Engineer: The target is an L-asparaginase from Prolixibacteraceae, possibly just one domain of it: MRRTFVLSVILSLFFINGFAQEKITKSEKEHILSLLDKQAEAWNEGNLEKFMETYWKSDKLVFMGSRGPTYGWQATLDSYKKGYPDKTAMGHLKFKILDLNKIDTNTVFLIGRYELTREIGDLAGHFTLVIQMIDGEWVIISDHSSGES

The starting binder is an antibody Fv: VH: EVQLQESGPSLVKPSQTLSLTCSVTGDSVTSDRWSWIRKFPGNKLEYMGYINYFGSTKYHPSLKSRISITRDTSKNQYYLQLNSVTTEDTATYYCASFFDDVWGAGTTVTVSS VL: DIVLTQSPATLSVTPGDSVSLSCRASQSVKDHLHWYQQKSHESPRLLIKYAKRLESGIPSRFSGSGSGTDFTLSINSVETEDFGMYFCQQVKGGLSTFGGGTKLEIK

Predicted starting complex, target first:
Amino acid sequence: MRRTFVLSVILSLFFINGFAQEKITKSEKEHILSLLDKQAEAWNEGNLEKFMETYWKSDKLVFMGSRGPTYGWQATLDSYKKGYPDKTAMGHLKFKILDLNKIDTNTVFLIGRYELTREIGDLAGHFTLVIQMIDGEWVIISDHSSGES
Amino acid sequence: EVQLQESGPSLVKPSQTLSLTCSVTGDSVTSDRWSWIRKFPGNKLEYMGYINYFGSTKYHPSLKSRISITRDTSKNQYYLQLNSVTTEDTATYYCASFFDDVWGAGTTVTVSS
Amino acid sequence: DIVLTQSPATLSVTPGDSVSLSCRASQSVKDHLHWYQQKSHESPRLLIKYAKRLESGIPSRFSGSGSGTDFTLSINSVETEDFGMYFCQQVKGGLSTFGGGTKLEIK
């Protein structure tokens, strides 16, 4: 009889704690914004290697574009070099953030919109990022980008 | 399409606080970097500062001691406060979006006794 | 701060003339330079972004050129609706700076 009462109280406290979702801290938001600012700055300098520093240096990195998935950091860089061989093709990148949610302690999900201003024709579209704390750094582990028709 | 509309007083006395509102439609005040820019008599433009996606701000160094930019996400508005104004703060004040490069029509504020 | 110097301060022309407006930066802004038009009682209107890219809806008589420190806005065959103020803006840094403007007025 007495043991059942104690178990019920512990279960109630556990449920209350389980409903508390972790919120992105102010510091985490600033770090994620800094990551995206670094991306845009590197792109706008024409520096794809620096741009790729924001991505997880792993064979497990996923980049999804209109042609399907590219796996791995080097393959993604090589794909960018092929698709954007010079500054004219890269153009000028701007983005806005449409949504940012913390999935767990070390993982955030971001939805954004991009525009590329290019002399050879503008591009625009949307993207999702999974950004994870790995080895003390927030890095992009998955990037799914789409273009507007 | 994003639209911005400035509102607030047209006359403020020296030493008071200037308070302006920017109402944003067609976009969320949390989705972009939102700026305040002013144009002085004589057509000189000054970029005063901005509020970004997450509510962090950056201000012109000459204004840092007097300026505050804030927002209200529920009203989809952002605000300018400029403390301790002088006649040299007389200007037309604009709000602007970074992503779209769109400006409001501006609101003229005169600082005078 | 990056200082932008626009010249001339005023340019008086007859409709049909072709004109060039100058903007010079105190240090390189690469191609991070925008041009705006502002008519009386209107909001500034973006004409040219990134030195050379004509904004959608802007007439093709407007063009931009230059990079680094020296930039030019050209208007081929000025029309009566083109009279007003023209500003350059650098967008290389976190906080922009603007030129002092060129007033384009009817002769």

With residues numbered sequentially along each chain, how does it sit?

Analyst: It spans a helix and neighboring strands of the target. In heavy-chain CDR-H2, Tyr53 and Phe54 cover a hydrophobic patch around target Leu33 and Ile97. In CDR-H3, Phe98 and Phe99 lie against the strand bearing target Lys94 and Lys96, and heavy-chain aspartates pair with those lysines. The light chain meets target His92, Thr117 and the loop beyond. All the structures and binding effects here come from computation, not from measurement.

Engineer: What does heavy-chain Tyr53Gln do?

Analyst: It is predicted to be harmful. The tyrosine rests against target Leu33, Phe95, Lys96 and Ile97 and hydrogen-bonds to the backbone of Phe95. The mutant has no reliable pose, but glutamine probably cannot cover that surface as a ring does. The starting design remains the incumbent.

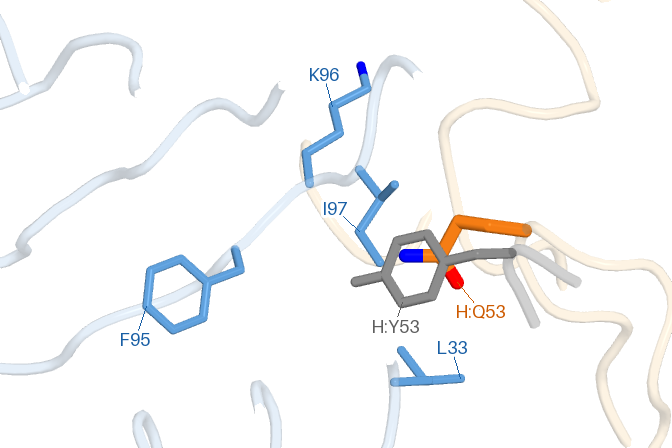
Heavy-chain Tyr53Gln, with the old side chain in gray, the new one in orange, and target Leu33, Phe95, Lys96 and Ile97 in blue. Each close-up shows one of several predicted models, with close polar atoms joined by dashes; a bond that most other predictions lack is treated as absent in the text.

Engineer: And heavy-chain Ser56Tyr, along the same loop?

Analyst: Predicted affinity is much lower, and the change is dropped. The serine hydrogen-bonds to Glu30 on the target helix. Tyrosine may forfeit that bond, but its placement is too uncertain for the contacts to explain the loss.

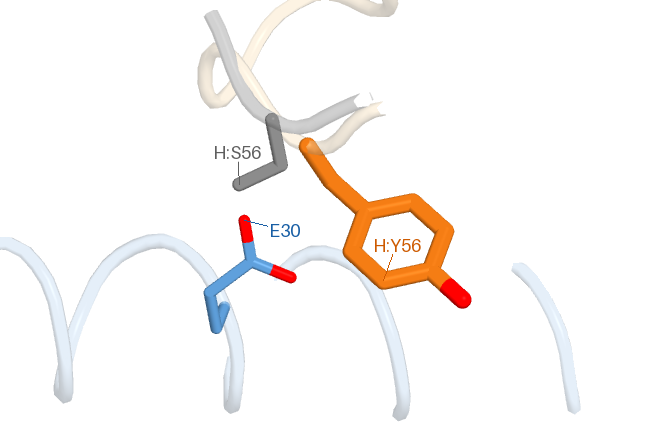
Heavy-chain Ser56Tyr, laid onto the earlier design's pose, near target Glu30.

Engineer: What about light-chain Asp31Arg, in CDR-L1?

Analyst: That mutant scores far below the incumbent and is set aside. The aspartate touches target His92 and forms a hydrogen bond with it. No trustworthy pose emerges with arginine, so I can only infer that a long, positive side chain is a poor substitute for a short hydrogen-bond acceptor.

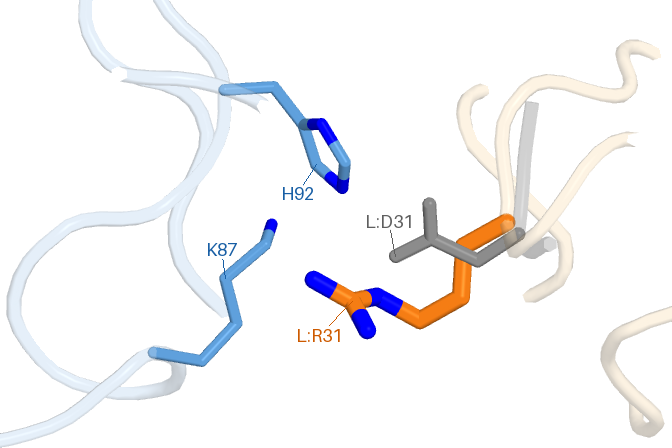
Light-chain Asp31Arg, superimposed on the earlier design's pose, with target Lys87 and His92.

Engineer: Suppose heavy-chain Ser56Phe comes together with light-chain Lys52Arg.

Analyst: The pair is expected to enhance affinity, and this mutant becomes the incumbent. Heavy-chain Phe56 trades the serine's hydrogen bond for packing along target Lys26, Lys29, Glu30 and Leu33, while heavy-chain Phe54 gains contact with target Ile32. In CDR-L2, the lysine only grazes target Glu119, whereas arginine forms a salt bridge with it. Either change could account for the gain.

Engineer: How can a ring lie against charged residues, and why would it differ from tyrosine?

Analyst: Lysine and glutamate have hydrocarbon stems that offer a surface for packing. Tyrosine's extra hydroxyl may fit badly, but the mutants also differ in the light chain, so that is a guess.

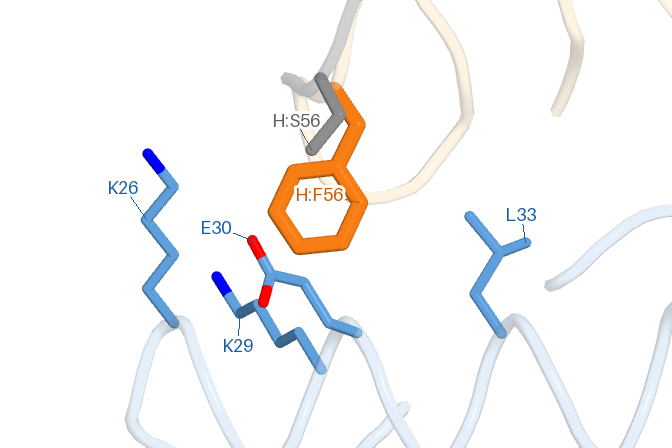
Heavy-chain Ser56Phe with target Lys26, Lys29, Glu30 and Leu33.

Engineer: How do heavy-chain Tyr53Gly and Phe98Leu fare together?

Analyst: The modelled interaction gets much weaker, so neither is kept. In the incumbent, heavy-chain Tyr53 sits against target Phe95 and Ile97, while heavy-chain Phe98 leans on target Lys94 and hydrogen-bonds to it through its own backbone. The mutant cannot be placed with confidence. Losing both rings presumably removes much of the packing, though I cannot divide the blame.

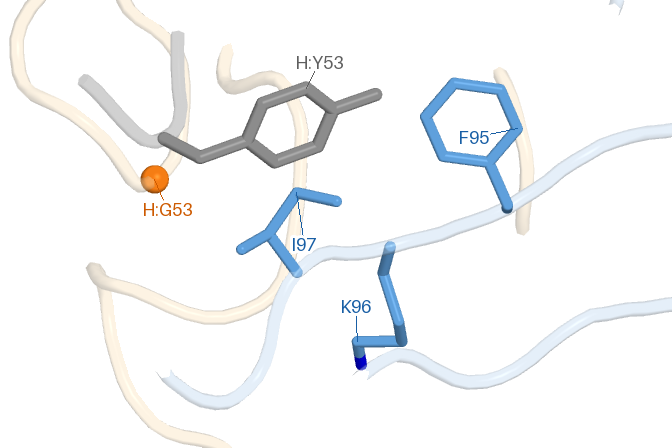
Heavy-chain Tyr53Gly, laid onto the earlier design's pose, with target Phe95, Lys96 and Ile97.

Engineer: What happens with heavy-chain Phe98Asp alone?

Analyst: It is expected to reduce affinity sharply, and phenylalanine stays. An aspartate could in principle pair with target Lys94, but no dependable pose supports that. The ring's packing along the lysine likely matters more than an added charge, and the ring may also help shape CDR-H3.

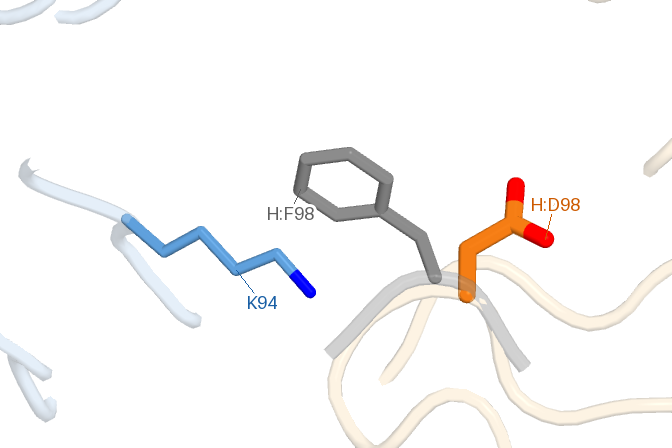
Heavy-chain Phe98Asp beside target Lys94.

Engineer: And light-chain Gly94Lys, in CDR-L3?

Analyst: Predicted affinity is much higher, making this mutant the incumbent. The glycine has no lasting contact with the target, while the lysine reaches Asp37 on the target helix and forms a salt bridge. The benefit plausibly comes from adding a charge pair at a position that has no steady contact to lose.

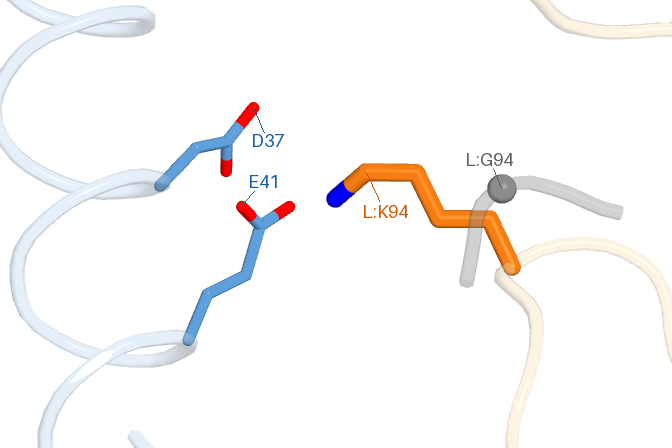
Light-chain Gly94Lys with target Asp37 and Glu41.

Engineer: What does heavy-chain Tyr53Thr do on that background?

Analyst: It is predicted to be very harmful and is discarded. Here the tyrosine covers target Leu33, Phe95 and Ile97, and the threonine mutant has no convincing pose. Threonine keeps a hydroxyl but has much less reach. Taken with the glutamine and glycine mutants, this suggests that the site needs a large ring spanning helix and strand.

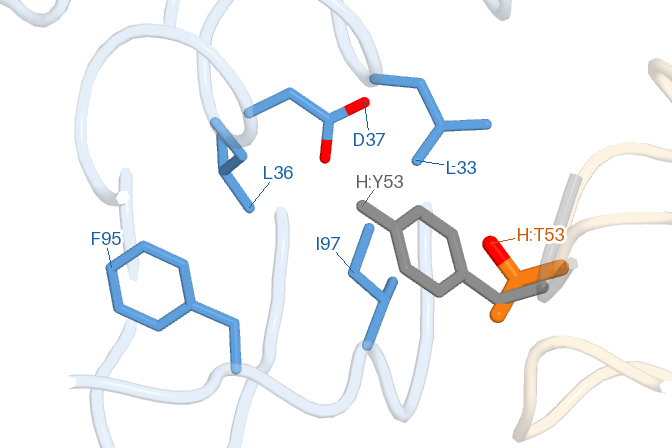
Heavy-chain Tyr53Thr with target Leu33, Leu36, Asp37, Phe95 and Ile97.

Engineer: What about heavy-chain Phe98Asp now that light-chain Lys94 is present?

Analyst: It again scores far below the incumbent, which stands. The ring's packing on target Lys94 is removed, and the pose is once more uncertain. The salt bridge from the light chain apparently cannot compensate.

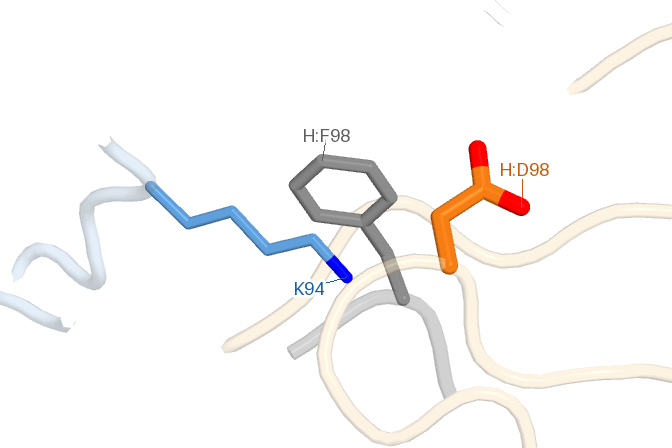
Heavy-chain Phe98Asp and target Lys94.

Engineer: Take heavy-chain Phe56Ser with light-chain Asp31Asn.

Analyst: Together they make the modelled interaction much weaker, and both are rejected. The serine merely brushes target Glu30, giving up the ring's packing along the helix, and heavy-chain Phe54 loses contact with target Ile32 and Leu36. The asparagine does not keep the aspartate's hydrogen bond to target His92, although light-chain His32 and Tyr50 now bond to that histidine. The lost packing is a plausible cause, but this mutant cannot separate the changes.

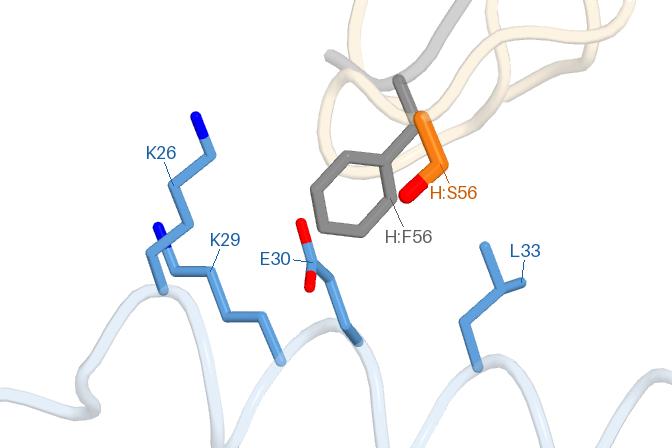
Heavy-chain Phe56Ser with target Lys26, Lys29, Glu30 and Leu33.

Engineer: And heavy-chain Phe56Leu by itself?

Analyst: It is expected to reduce affinity, so phenylalanine is retained. Leucine still lies against target Glu30, but no longer against Lys26, Lys29 or Leu33. This mutant isolates the position, and it suggests that hydrophobicity is not enough without the breadth of the phenyl ring.

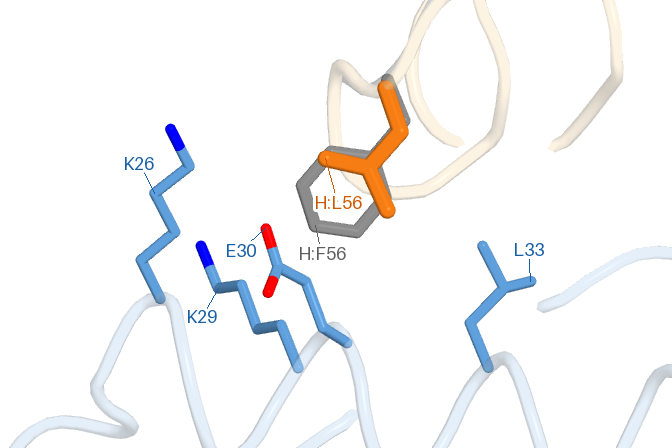
Heavy-chain Phe56Leu with target Lys26, Lys29, Glu30 and Leu33.

Engineer: How does heavy-chain Phe99Thr fare in CDR-H3?

Analyst: Predicted affinity is far lower, and the incumbent is unchanged. The phenylalanine lies across neighboring target strands, touching Lys94, Phe95 and Lys96 on one and Arg113, Tyr114 and Glu115 on the other. The mutant's pose is unresolved, but threonine is probably too small to bridge them.

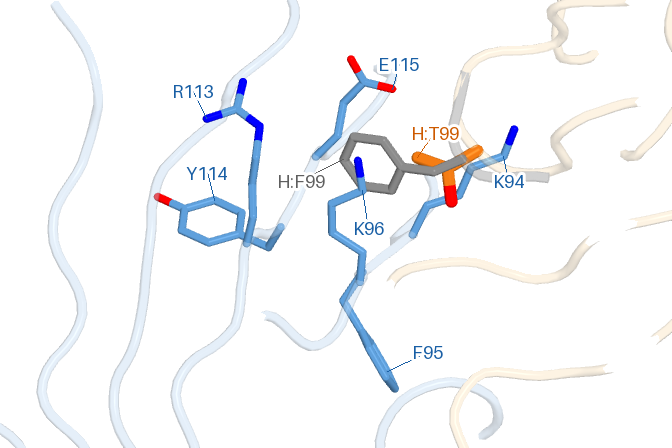
Heavy-chain Phe99Thr, laid onto the earlier design's pose, with target Lys94, Phe95, Lys96, Arg113, Tyr114 and Glu115.

Engineer: What about light-chain Asp31Asn paired with light-chain Lys94Arg?

Analyst: The combination scores below the incumbent and is not carried forward. Arginine preserves the salt bridge to target Asp37. Asparagine again loses the hydrogen bond to target His92, while light-chain His32 gains packing against that residue. The missing bond is the more visible suspect, since a neutral amide is generally a weaker acceptor than a carboxylate, but arginine may contribute too.

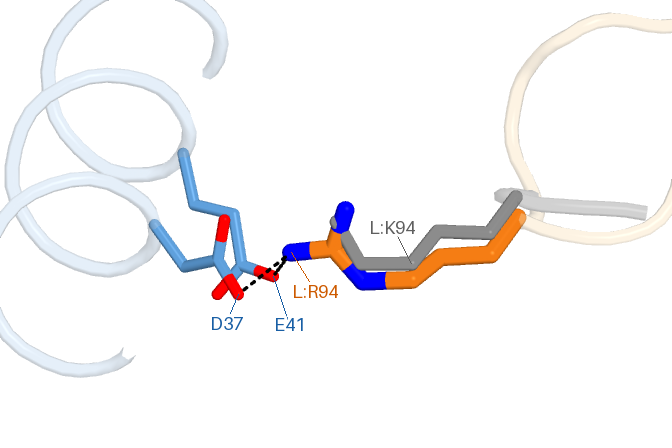
Light-chain Lys94Arg with target Asp37 and Glu41.

Engineer: And heavy-chain Asn52Asp, in CDR-H2?

Analyst: It is predicted to be helpful, and the mutant becomes the incumbent. Asparagine and aspartate alike only skim target Leu33, so direct contact does not explain the gain. Nearby, heavy-chain Tyr53 regains its hydrogen bond to the backbone of target Phe95 and its packing on Lys96, and heavy-chain Phe54 regains contact with target Ile97. In exchange, Phe54 leaves target Ile32 and Leu36, and heavy-chain Ser31 loses its backbone hydrogen bond to target Ile97. The loop may be settling into a better position.

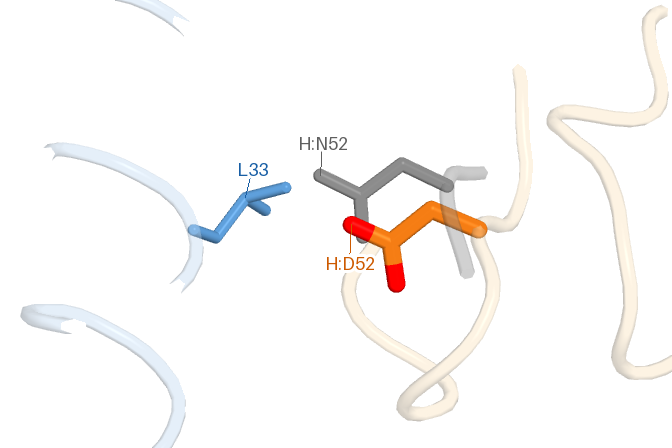
Heavy-chain Asn52Asp near target Leu33.

Engineer: Which design comes out best overall?

Analyst: That last mutant, which carries heavy-chain Asn52Asp and Ser56Phe with light-chain Lys52Arg and Gly94Lys. Its predicted affinity is far higher than the starting design's, and its interface is modelled with confidence. The sequence is: VH: EVQLQESGPSLVKPSQTLSLTCSVTGDSVTSDRWSWIRKFPGNKLEYMGYIDYFGFTKYHPSLKSRISITRDTSKNQYYLQLNSVTTEDTATYYCASFFDDVWGAGTTVTVSS VL: DIVLTQSPATLSVTPGDSVSLSCRASQSVKDHLHWYQQKSHESPRLLIKYARRLESGIPSRFSGSGSGTDFTLSINSVETEDFGMYFCQQVKGKLSTFGGGTKLEIK

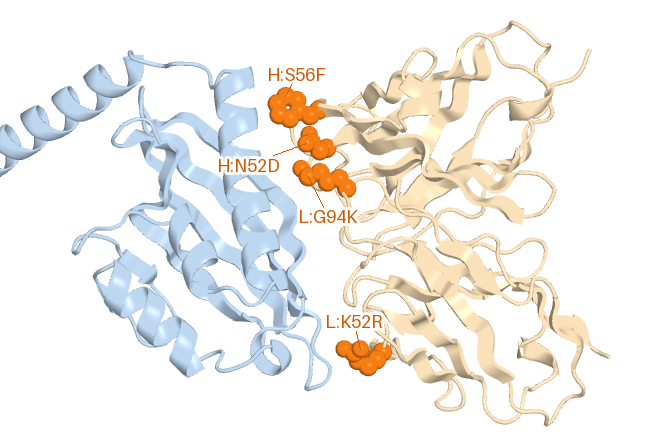
The whole final complex, with the target in pale blue, the binder in pale orange, and side chains that differ from the start as orange spheres.

Engineer: So what does this target want from a binder?

Analyst: The predictions favor an aromatic core from the heavy chain: Tyr53 between target Leu33 and the strand around Phe95, Phe56 along the helix, Phe98 against target Lys94, and Phe99 across the strands. Heavy-chain Phe54 shares in that packing, though no mutant tests it. Heavy-chain position 52 does better with aspartate than asparagine, probably indirectly.

Around the core, they favor complementary charges, most clearly light-chain Lys94 facing target Asp37. Light-chain Arg52 pairs with target Glu119, although its own contribution is never isolated, and light-chain Asp31 appears to suit target His92. The salt bridges from heavy-chain Asp27 and Asp101 to target Lys96 and Lys94, and from light-chain Arg53 to target Asp122, are present at start and finish but untested.

The predictions argue against replacing the tested rings with smaller or polar side chains, against arginine and possibly asparagine at light-chain position 31, and against assuming that tyrosine can stand in for phenylalanine at heavy-chain position 56.